Q: The target is a BON domain-containing protein from Pseudonocardia sp., with this sequence: MSERYDPDAGRDPRREALDIETAVGVALGRNTRLHGHRITATAGPEGLLTLTGTVATQALRKEVELTCWTLPGVWTLHDELVVGRSTPHVPVRGAAS

The starting minibinder is: EDDDDDLSLKEIIKLLIRMVADKFKDFPDIKKGFKAALEKALDKAEAGGEVSAKDIIAALEKIQRKYEGDAGDPRTNKVFKKMIDVLKDYDS

Folding the sequences together gives this model.
Amino acid sequence: MSERYDPDAGRDPRREALDIETAVGVALGRNTRLHGHRITATAGPEGLLTLTGTVATQALRKEVELTCWTLPGVWTLHDELVVGRSTPHVPVRGAAS
Amino acid sequence: EDDDDDLSLKEIIKLLIRMVADKFKDFPDIKKGFKAALEKALDKAEAGGEVSAKDIIAALEKIQRKYEGDAGDPRTNKVFKKMIDVLKDYDS
Repeated sequence: MSERYDPDAGRDPRREALDIETAVGVALGRNTRLHGHRITATAGPEGLLTLTGTVATQALRKEVELTCWTLPGVWTLHDELVVGRSTPHVPVRGAAS
Repeated sequence: EDDDDDLSLKEIIKLLIRMVADKFKDFPDIKKGFKAALEKALDKAEAGGEVSAKDIIAALEKIQRKYEGDAGDPRTNKVFKKMIDVLKDYDS
């Protein structure tokens, strides 16, 4: 009879978190609509995934959320994304010399 | 639809089908029901037919009621609620 409990052969939260975070990176990286956006996914316990970063639109926010929900191991989503355009790279018009 | 930078209903349905496939894998009866309803809606949308989020919500709610035992699981109930919220948000 094999051991029923082995802390080294059982749950490894670091490996599970890395697997989930990797899957998020792959799934979001395949989405060309997200190109140029900075989104960080941090996996927590019991299927928690926390999203941080900035997306340009609510539609992109919704797409990121749903994409993450499709991934194995994700059961709770804390969406901390900020919706807003990237800081525009416009010349500073108010910079009087 | 695309005037306000929204996800199209077609894209939402595709994502919901993937969500159902993963989250309900241990509950095959309700999984089959949700998948069939979503795939029917997707097929109609891809053929150029009229599809509404409201009709999808009604179909999913009917399936939830039909498979009461599977729908009693806390994790899958959370996923069902998320699917409905997403469709309601599209329709609002």

A: All structures and binding effects discussed here are computed, not measured.

Q: Is a binder with asparagine in place of Asp2 and Leu16, and valine in place of Ala45, better, worse or the same as its parent sequence, the starting design?

A: Far worse, by prediction. Leu16, in the binder's first helix, grazes the target's Leu66, and asparagine loses that touch. Positions 2 and 45 make no lasting contact either way. The binder's Asp5 and Leu7 also slip off the target's Thr57 and Lys62 respectively, but these small changes hardly explain so large a drop.

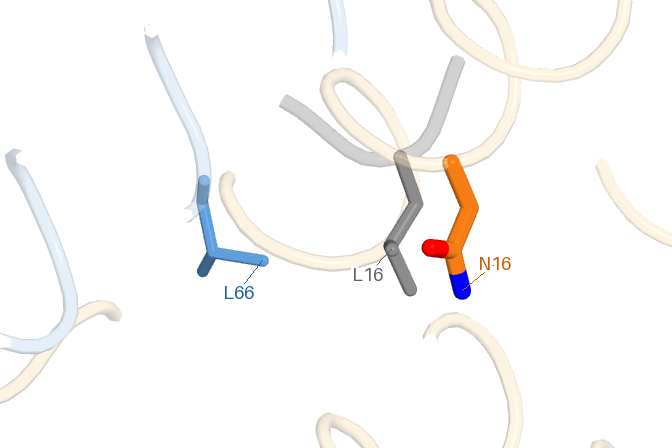
Asparagine in place of Leu16 near the target's Leu66, with the old side chain gray, the new one orange and the target blue. Each close-up shows one of several predicted models, with close polar atoms joined by dashes; the discussion ignores those that don't recur across predictions.

Q: Does putting arginine in place of Leu7, serine in place of Leu15, and tyrosine in place of Leu16 and Lys82 cost us any binding?

A: Yes, the predicted loss is large. Arginine gives up the loop residue Leu7's contact with the target's Lys62 and Glu63, and serine leaves the target's Leu66. Both tyrosines reach Leu66, and Tyr82 swaps a salt bridge to the target's Glu65 for a hydrogen bond. The new contacts apparently cannot make up for the lost ones.

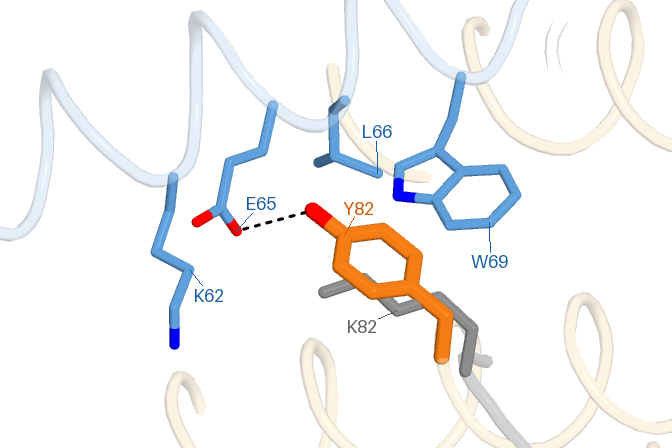
Tyrosine in place of Lys82, with the target's Lys62, Glu65, Leu66 and Trp69.

Q: I'm tempted to drop the variant with arginine in place of Leu15, asparagine in place of Arg18 and lysine in place of Arg75. Would I miss a better binder?

A: No, predicted binding declines. Arg15 keeps the contact with the target's Leu66, adding a salt bridge to its Glu63 and a hydrogen bond to its Thr67, while Lys75 still meets its Trp75. However, the shorter Asn18 loses the hydrogen bond to the target's Thr70, and the binder's Asp5 and Leu7 lose contacts, which may outweigh the gains.

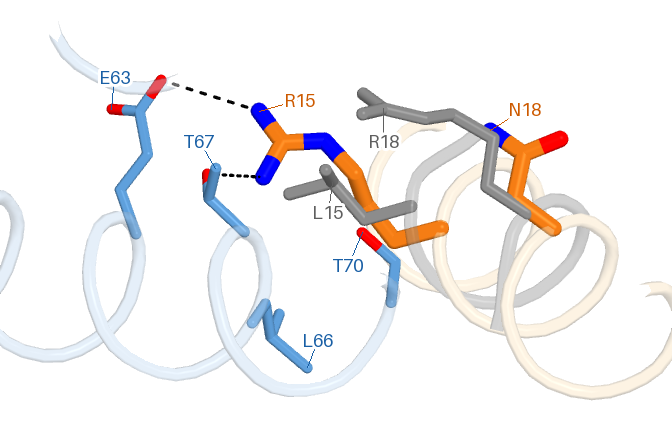
Arginine in place of Leu15 and asparagine in place of Arg18, with the target's Glu63, Leu66, Thr67 and Thr70.

Q: Should a variant with tyrosine in place of Leu7, threonine in place of Leu15, leucine in place of Asp22 and lysine in place of Arg75 bind worse than the parent sequence?

A: Yes, it is expected to bind far worse. Tyr7 keeps leucine's partners and adds the target's Ala59, while Thr15 and Lys75 keep theirs. Position 22 shifts from the target's Pro72 to Thr70, and the binder's Asp5 lets go. With so much preserved, the contacts leave the size of the loss unexplained.

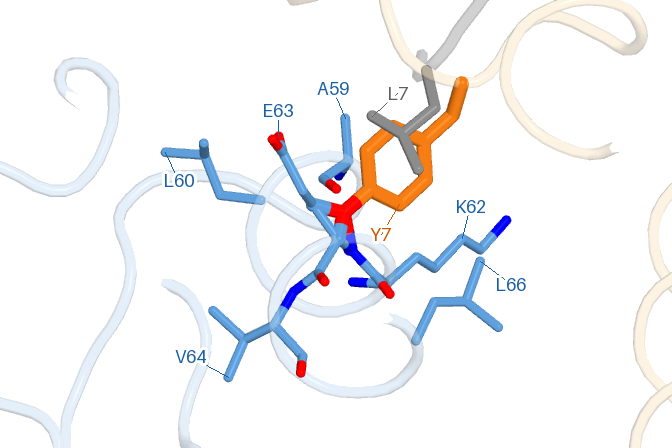
Tyrosine in place of Leu7, with target residues including Ala59, Lys62 and Glu63.

Q: How does the variant with asparagine in place of Asp2, phenylalanine in place of Leu15, isoleucine in place of Met19 and arginine in place of Lys78 compare?

A: It is predicted to bind better and becomes the parent sequence, with all four edits. Where Leu15 meets only the target's Leu66, the broader phenylalanine ring spans Glu63, Leu66 and Thr67. Ile19 keeps methionine's contact with the target's Trp69 and adds Thr70. Arg78 retains the hydrogen bond to the target's Thr76, and Asn2 stays clear. Fuller nonpolar coverage of the target helix plausibly helps, though no edit is tested alone.

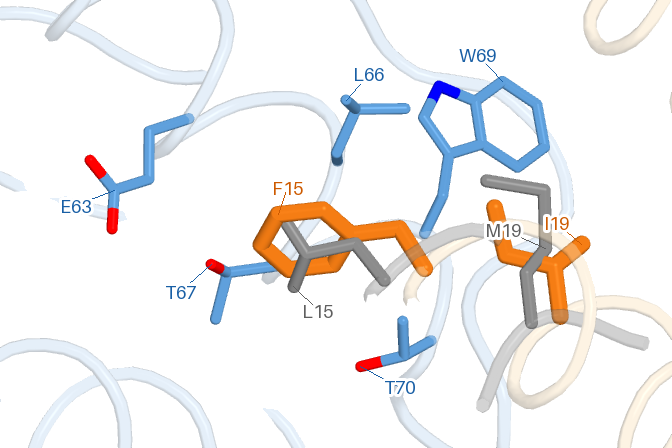
Phenylalanine in place of Leu15 and isoleucine in place of Met19, with the target's Glu63, Leu66, Thr67, Trp69 and Thr70.

Q: Is there a cost to leucine in place of Phe15, histidine in place of Lys23 and glutamine in place of Asp89?

A: Yes, a large one in the predictions. Leucine gives up the target's Glu63 and Thr67, though it reaches Thr70. Lys23 hydrogen-bonds to the target's backbone at Trp69, Leu71 and Val74, where a helix ends and carbonyl oxygens can welcome a positive charge. Histidine loses the bond to Trp69. Neutral Gln89 also forfeits the salt bridge to the target's Lys62, so several losses may add up.

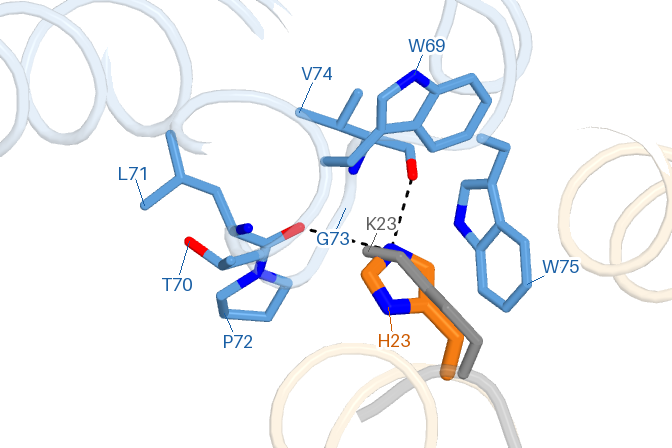
Histidine in place of Lys23, with the target's Trp69 through Trp75.

Q: Would I miss a better binder by dropping the variant with alanine in place of Lys10, leucine in place of Phe15 and histidine in place of Tyr67?

A: No, it should bind worse. Binder positions 10 and 67 stay off the target before and after, while Leu15 shrinks the ring's footprint to the target's Leu66 alone. That supports a role for phenylalanine, although the other edits could affect the binder's fold.

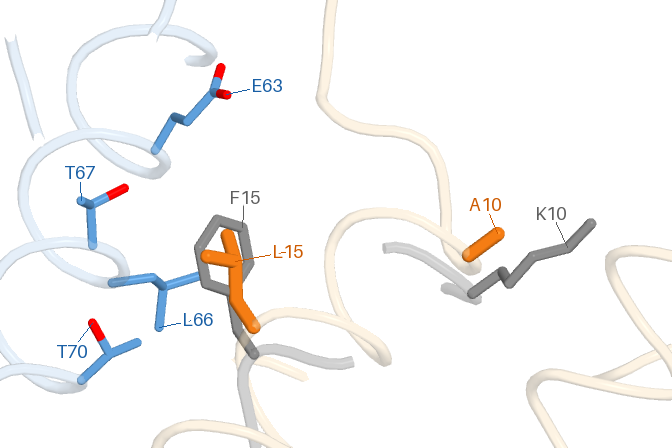
Leucine in place of Phe15 and alanine in place of Lys10, with the target's Glu63, Leu66, Thr67 and Thr70.

Q: Should we expect weaker binding with serine in place of Leu7, alanine in place of Arg75 and glutamine in place of Arg78?

A: Yes, modelled binding is much weaker. Small, polar serine leaves the target's Lys62 and Glu63, and Gln78 only brushes its Thr76, without the hydrogen bond. Ala75 still touches the target's Trp75. The binder probably loosens at both ends of the site.

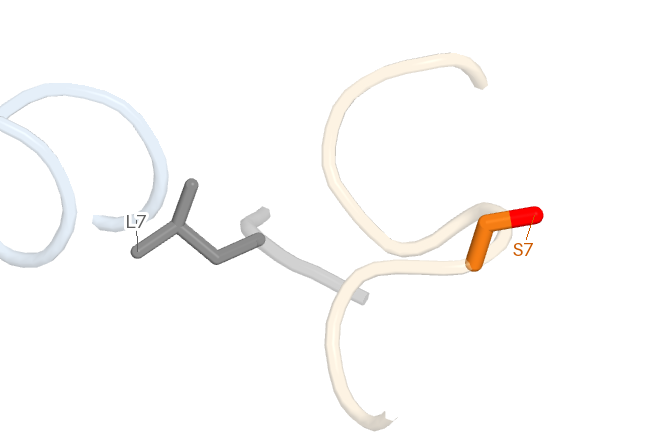
Serine in place of Leu7, with the old binder laid onto the new pose and no target residue near enough to draw.

Q: Is the variant with valine in place of Leu7, isoleucine in place of Lys23, lysine in place of Arg78 and phenylalanine in place of Val86 better, worse or the same?

A: Far worse in the prediction, which cannot place it reliably, so its contacts are unknown. Isoleucine's side chain cannot form Lys23's hydrogen bonds, and phenylalanine might crowd the target's Leu66, where Val86 rests. Both explanations are inferences from the parent sequence.

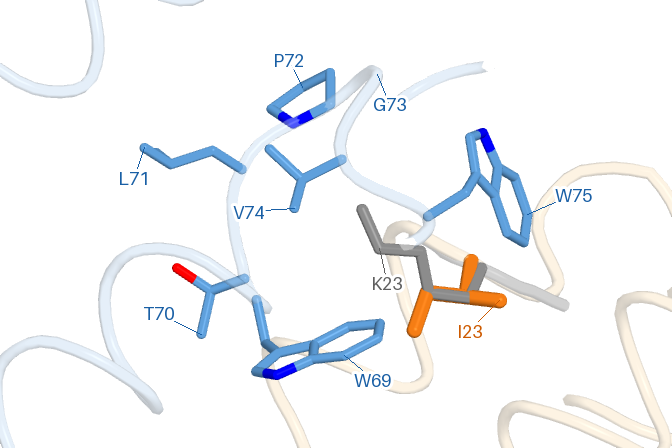
Isoleucine in place of Lys23, laid onto the earlier design's pose beside the target's Trp69 through Trp75.

Q: Do we lose anything with histidine in place of Leu7, tyrosine in place of Phe15, isoleucine in place of Arg75 and glutamate in place of Arg78?

A: Yes, predicted binding falls sharply, and no trustworthy arrangement emerges. Tyrosine adds a hydroxyl to the ring lying over the target's Leu66, and glutamate cannot donate a hydrogen bond to its Thr76 as arginine can. The edits beside the target's Lys62 and Trp75 could matter just as much.

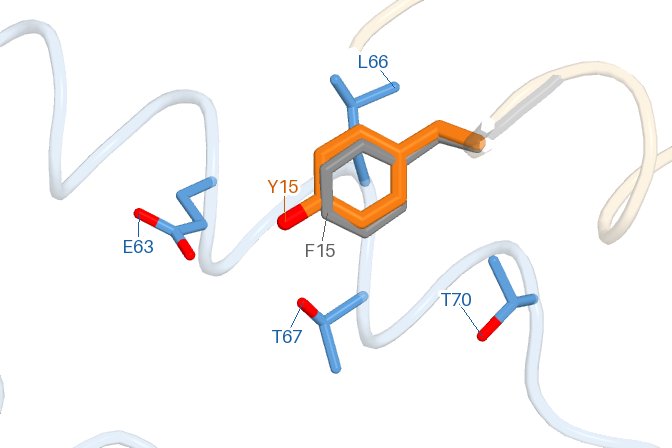
Tyrosine in place of Phe15, laid onto the earlier design's pose beside the target's Glu63, Leu66, Thr67 and Thr70.

Q: Suppose I drop the variant with histidine in place of Asp6, arginine in place of Gln64 and valine in place of Lys82. Would I miss a better binder?

A: Yes, keep it. It is predicted to bind better, and all three edits enter the parent sequence. Val82, in the binder's fourth helix, gives up lysine's salt bridge to the target's Glu65 but stays against its Trp69, which the binder's Lys23 now also leans on. His6 trades a salt bridge to the target's Lys62 for a light touch on Ala59, and position 64 remains away from the interface. Compact nonpolar contact with the tryptophan may be worth more than those charge pairs, but the credit cannot be assigned.

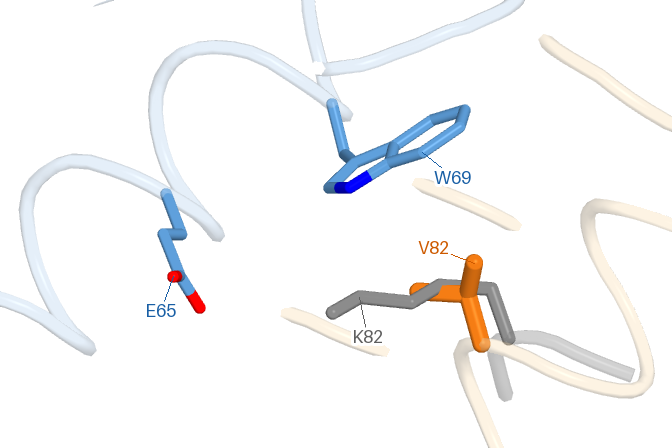
Valine in place of Lys82, with the target's Glu65 and Trp69.

Q: Should threonine in place of Asp5, glycine in place of Ile19 and glutamate in place of Asp89 weaken binding?

A: Yes, it should be weaker. Glu89 keeps the salt bridge to the target's Lys62 and adds one to Arg61. But Thr5 loses aspartate's hold on the target's Thr57 and Gln58, and the binder's Arg78 loses its hydrogen bonds. Glycine scarcely reaches the target's Trp69 and Thr70, and may also destabilize the binder's helix.

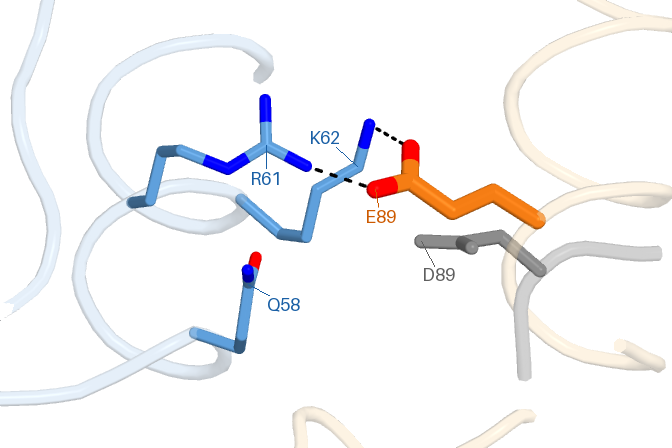
Glutamate in place of Asp89, with the target's Gln58, Arg61 and Lys62.

Q: Where does a variant with tyrosine in place of His6, histidine in place of Arg18, asparagine in place of Asp22 and serine in place of Arg78 stand against the parent sequence?

A: Worse, according to the prediction. His18 touches the target's Thr70 without arginine's hydrogen bond, though Asn22 leaves the target's Pro72 to bond with Thr70's backbone. Tyr6 makes only glancing contacts. Ser78 seems too short to bond with the target's Trp75 backbone and Thr76, and the binder's Lys23 loses its bond to the target's Trp69.

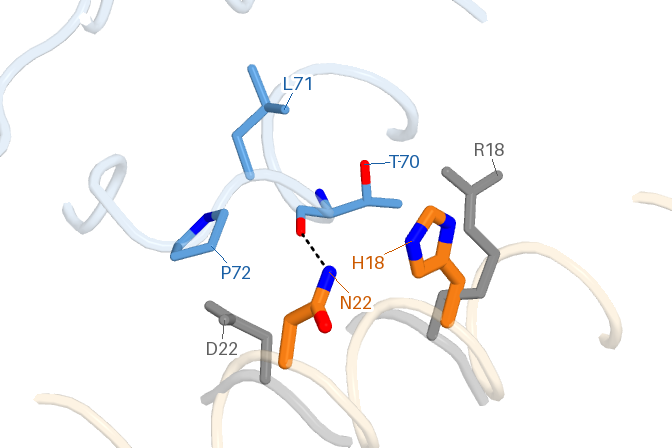
Asparagine in place of Asp22 and histidine in place of Arg18, with the target's Thr70, Leu71 and Pro72.

Q: Does binding suffer with glutamine in place of Glu11, phenylalanine in place of Ile19 and methionine in place of Lys23?

A: Yes, the computed loss is severe, and the binder's position is uncertain. Glutamine lacks the charge that pairs Glu11 with the target's Arg33, and phenylalanine may be too bulky beside its Trp69. Methionine approaches lysine's length but lacks the amino group that bonds to the target's backbone.

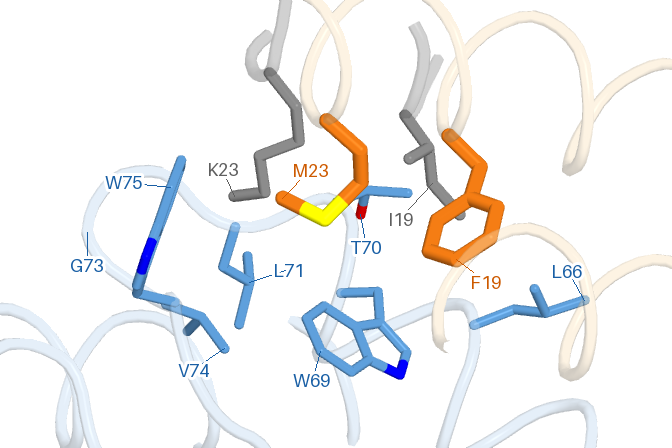
Methionine in place of Lys23 and phenylalanine in place of Ile19, with target residues including Trp69, Leu71, Val74 and Trp75.

Q: I'm inclined to drop the variant with leucine in place of Glu11, lysine in place of Arg18 and Arg78, and glutamate in place of Asp89. Would I miss a better binder?

A: No, predicted binding is about the same, and the parent sequence stays. Lys78 and Glu89 preserve the charges and bonds of the residues they replace. Leu11 loses the salt bridge to the target's Arg33, and Lys18 touches its Thr70 without a hydrogen bond, so neither of those links appears essential here.

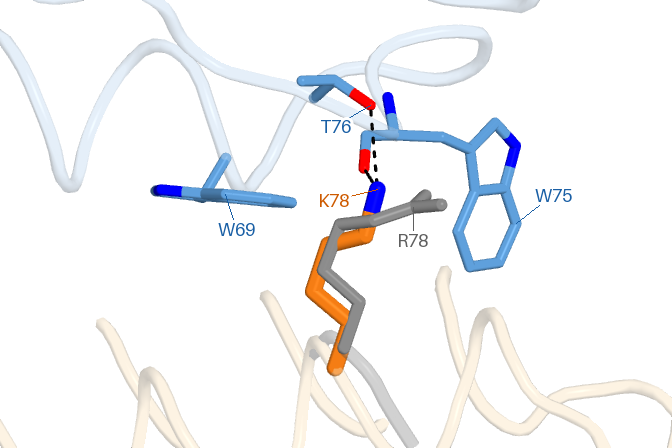
Lysine in place of Arg78, with the target's Trp69, Trp75 and Thr76.

Q: Should a variant with phenylalanine in place of Leu7 and Arg18, and arginine in place of Asp22, bind worse?

A: Yes, far worse in the model. Phe7 adds the target's Ala59 and Leu66 to leucine's partners, Phe18 meets its Thr70 without a hydrogen bond, and Arg22 still touches its Pro72. Since the previous variant tolerates losing that bond, the contacts do not explain this decline.

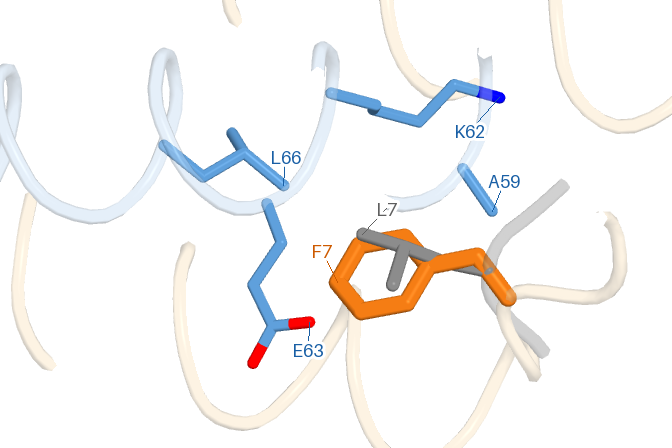
Phenylalanine in place of Leu7, with the target's Ala59, Lys62, Glu63 and Leu66.

Q: Which design is best overall?

A: The one carrying Asn2, His6, Phe15, Ile19, Arg64, Arg78 and Val82, which has a confidently modelled interface and is predicted to bind better than the start: ENDDDHLSLKEIIKFLIRIVADKFKDFPDIKKGFKAALEKALDKAEAGGEVSAKDIIAALEKIRRKYEGDAGDPRTNRVFKVMIDVLKDYDS

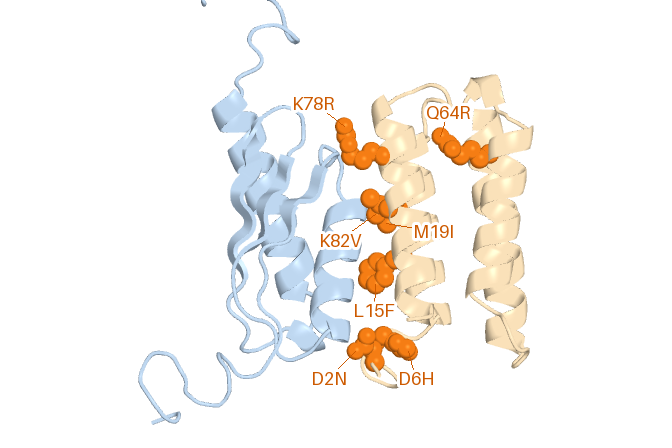
The whole final complex, with the target pale blue, the binder pale orange and side chains that differ from the start as orange spheres.

Q: What does this target want from a binder?

A: The predictions favor nonpolar coverage of the target helix around Leu66, Trp69 and Thr70, supplied by the binder's Phe15, Ile19, Val82 and Val86. Beyond that helix, they favor lysine at binder position 23 to bond with the target's backbone, and arginine or lysine at 78 to reach its Thr76, with the binder's Arg75 and Val79 against the target's Trp75. At the other end, they favor leucine at binder position 7 and an acidic residue at 89, both beside the target's Lys62.

Every variant that replaces the binder's Leu7 or Lys23 is predicted to bind far worse, and those with small residues at 15, glycine or phenylalanine at 19, or no positive charge at 78 also fare poorly. These edits always come with others, so the warnings are inferences. Extra salt bridges or broader contact alone do not ensure better predicted binding.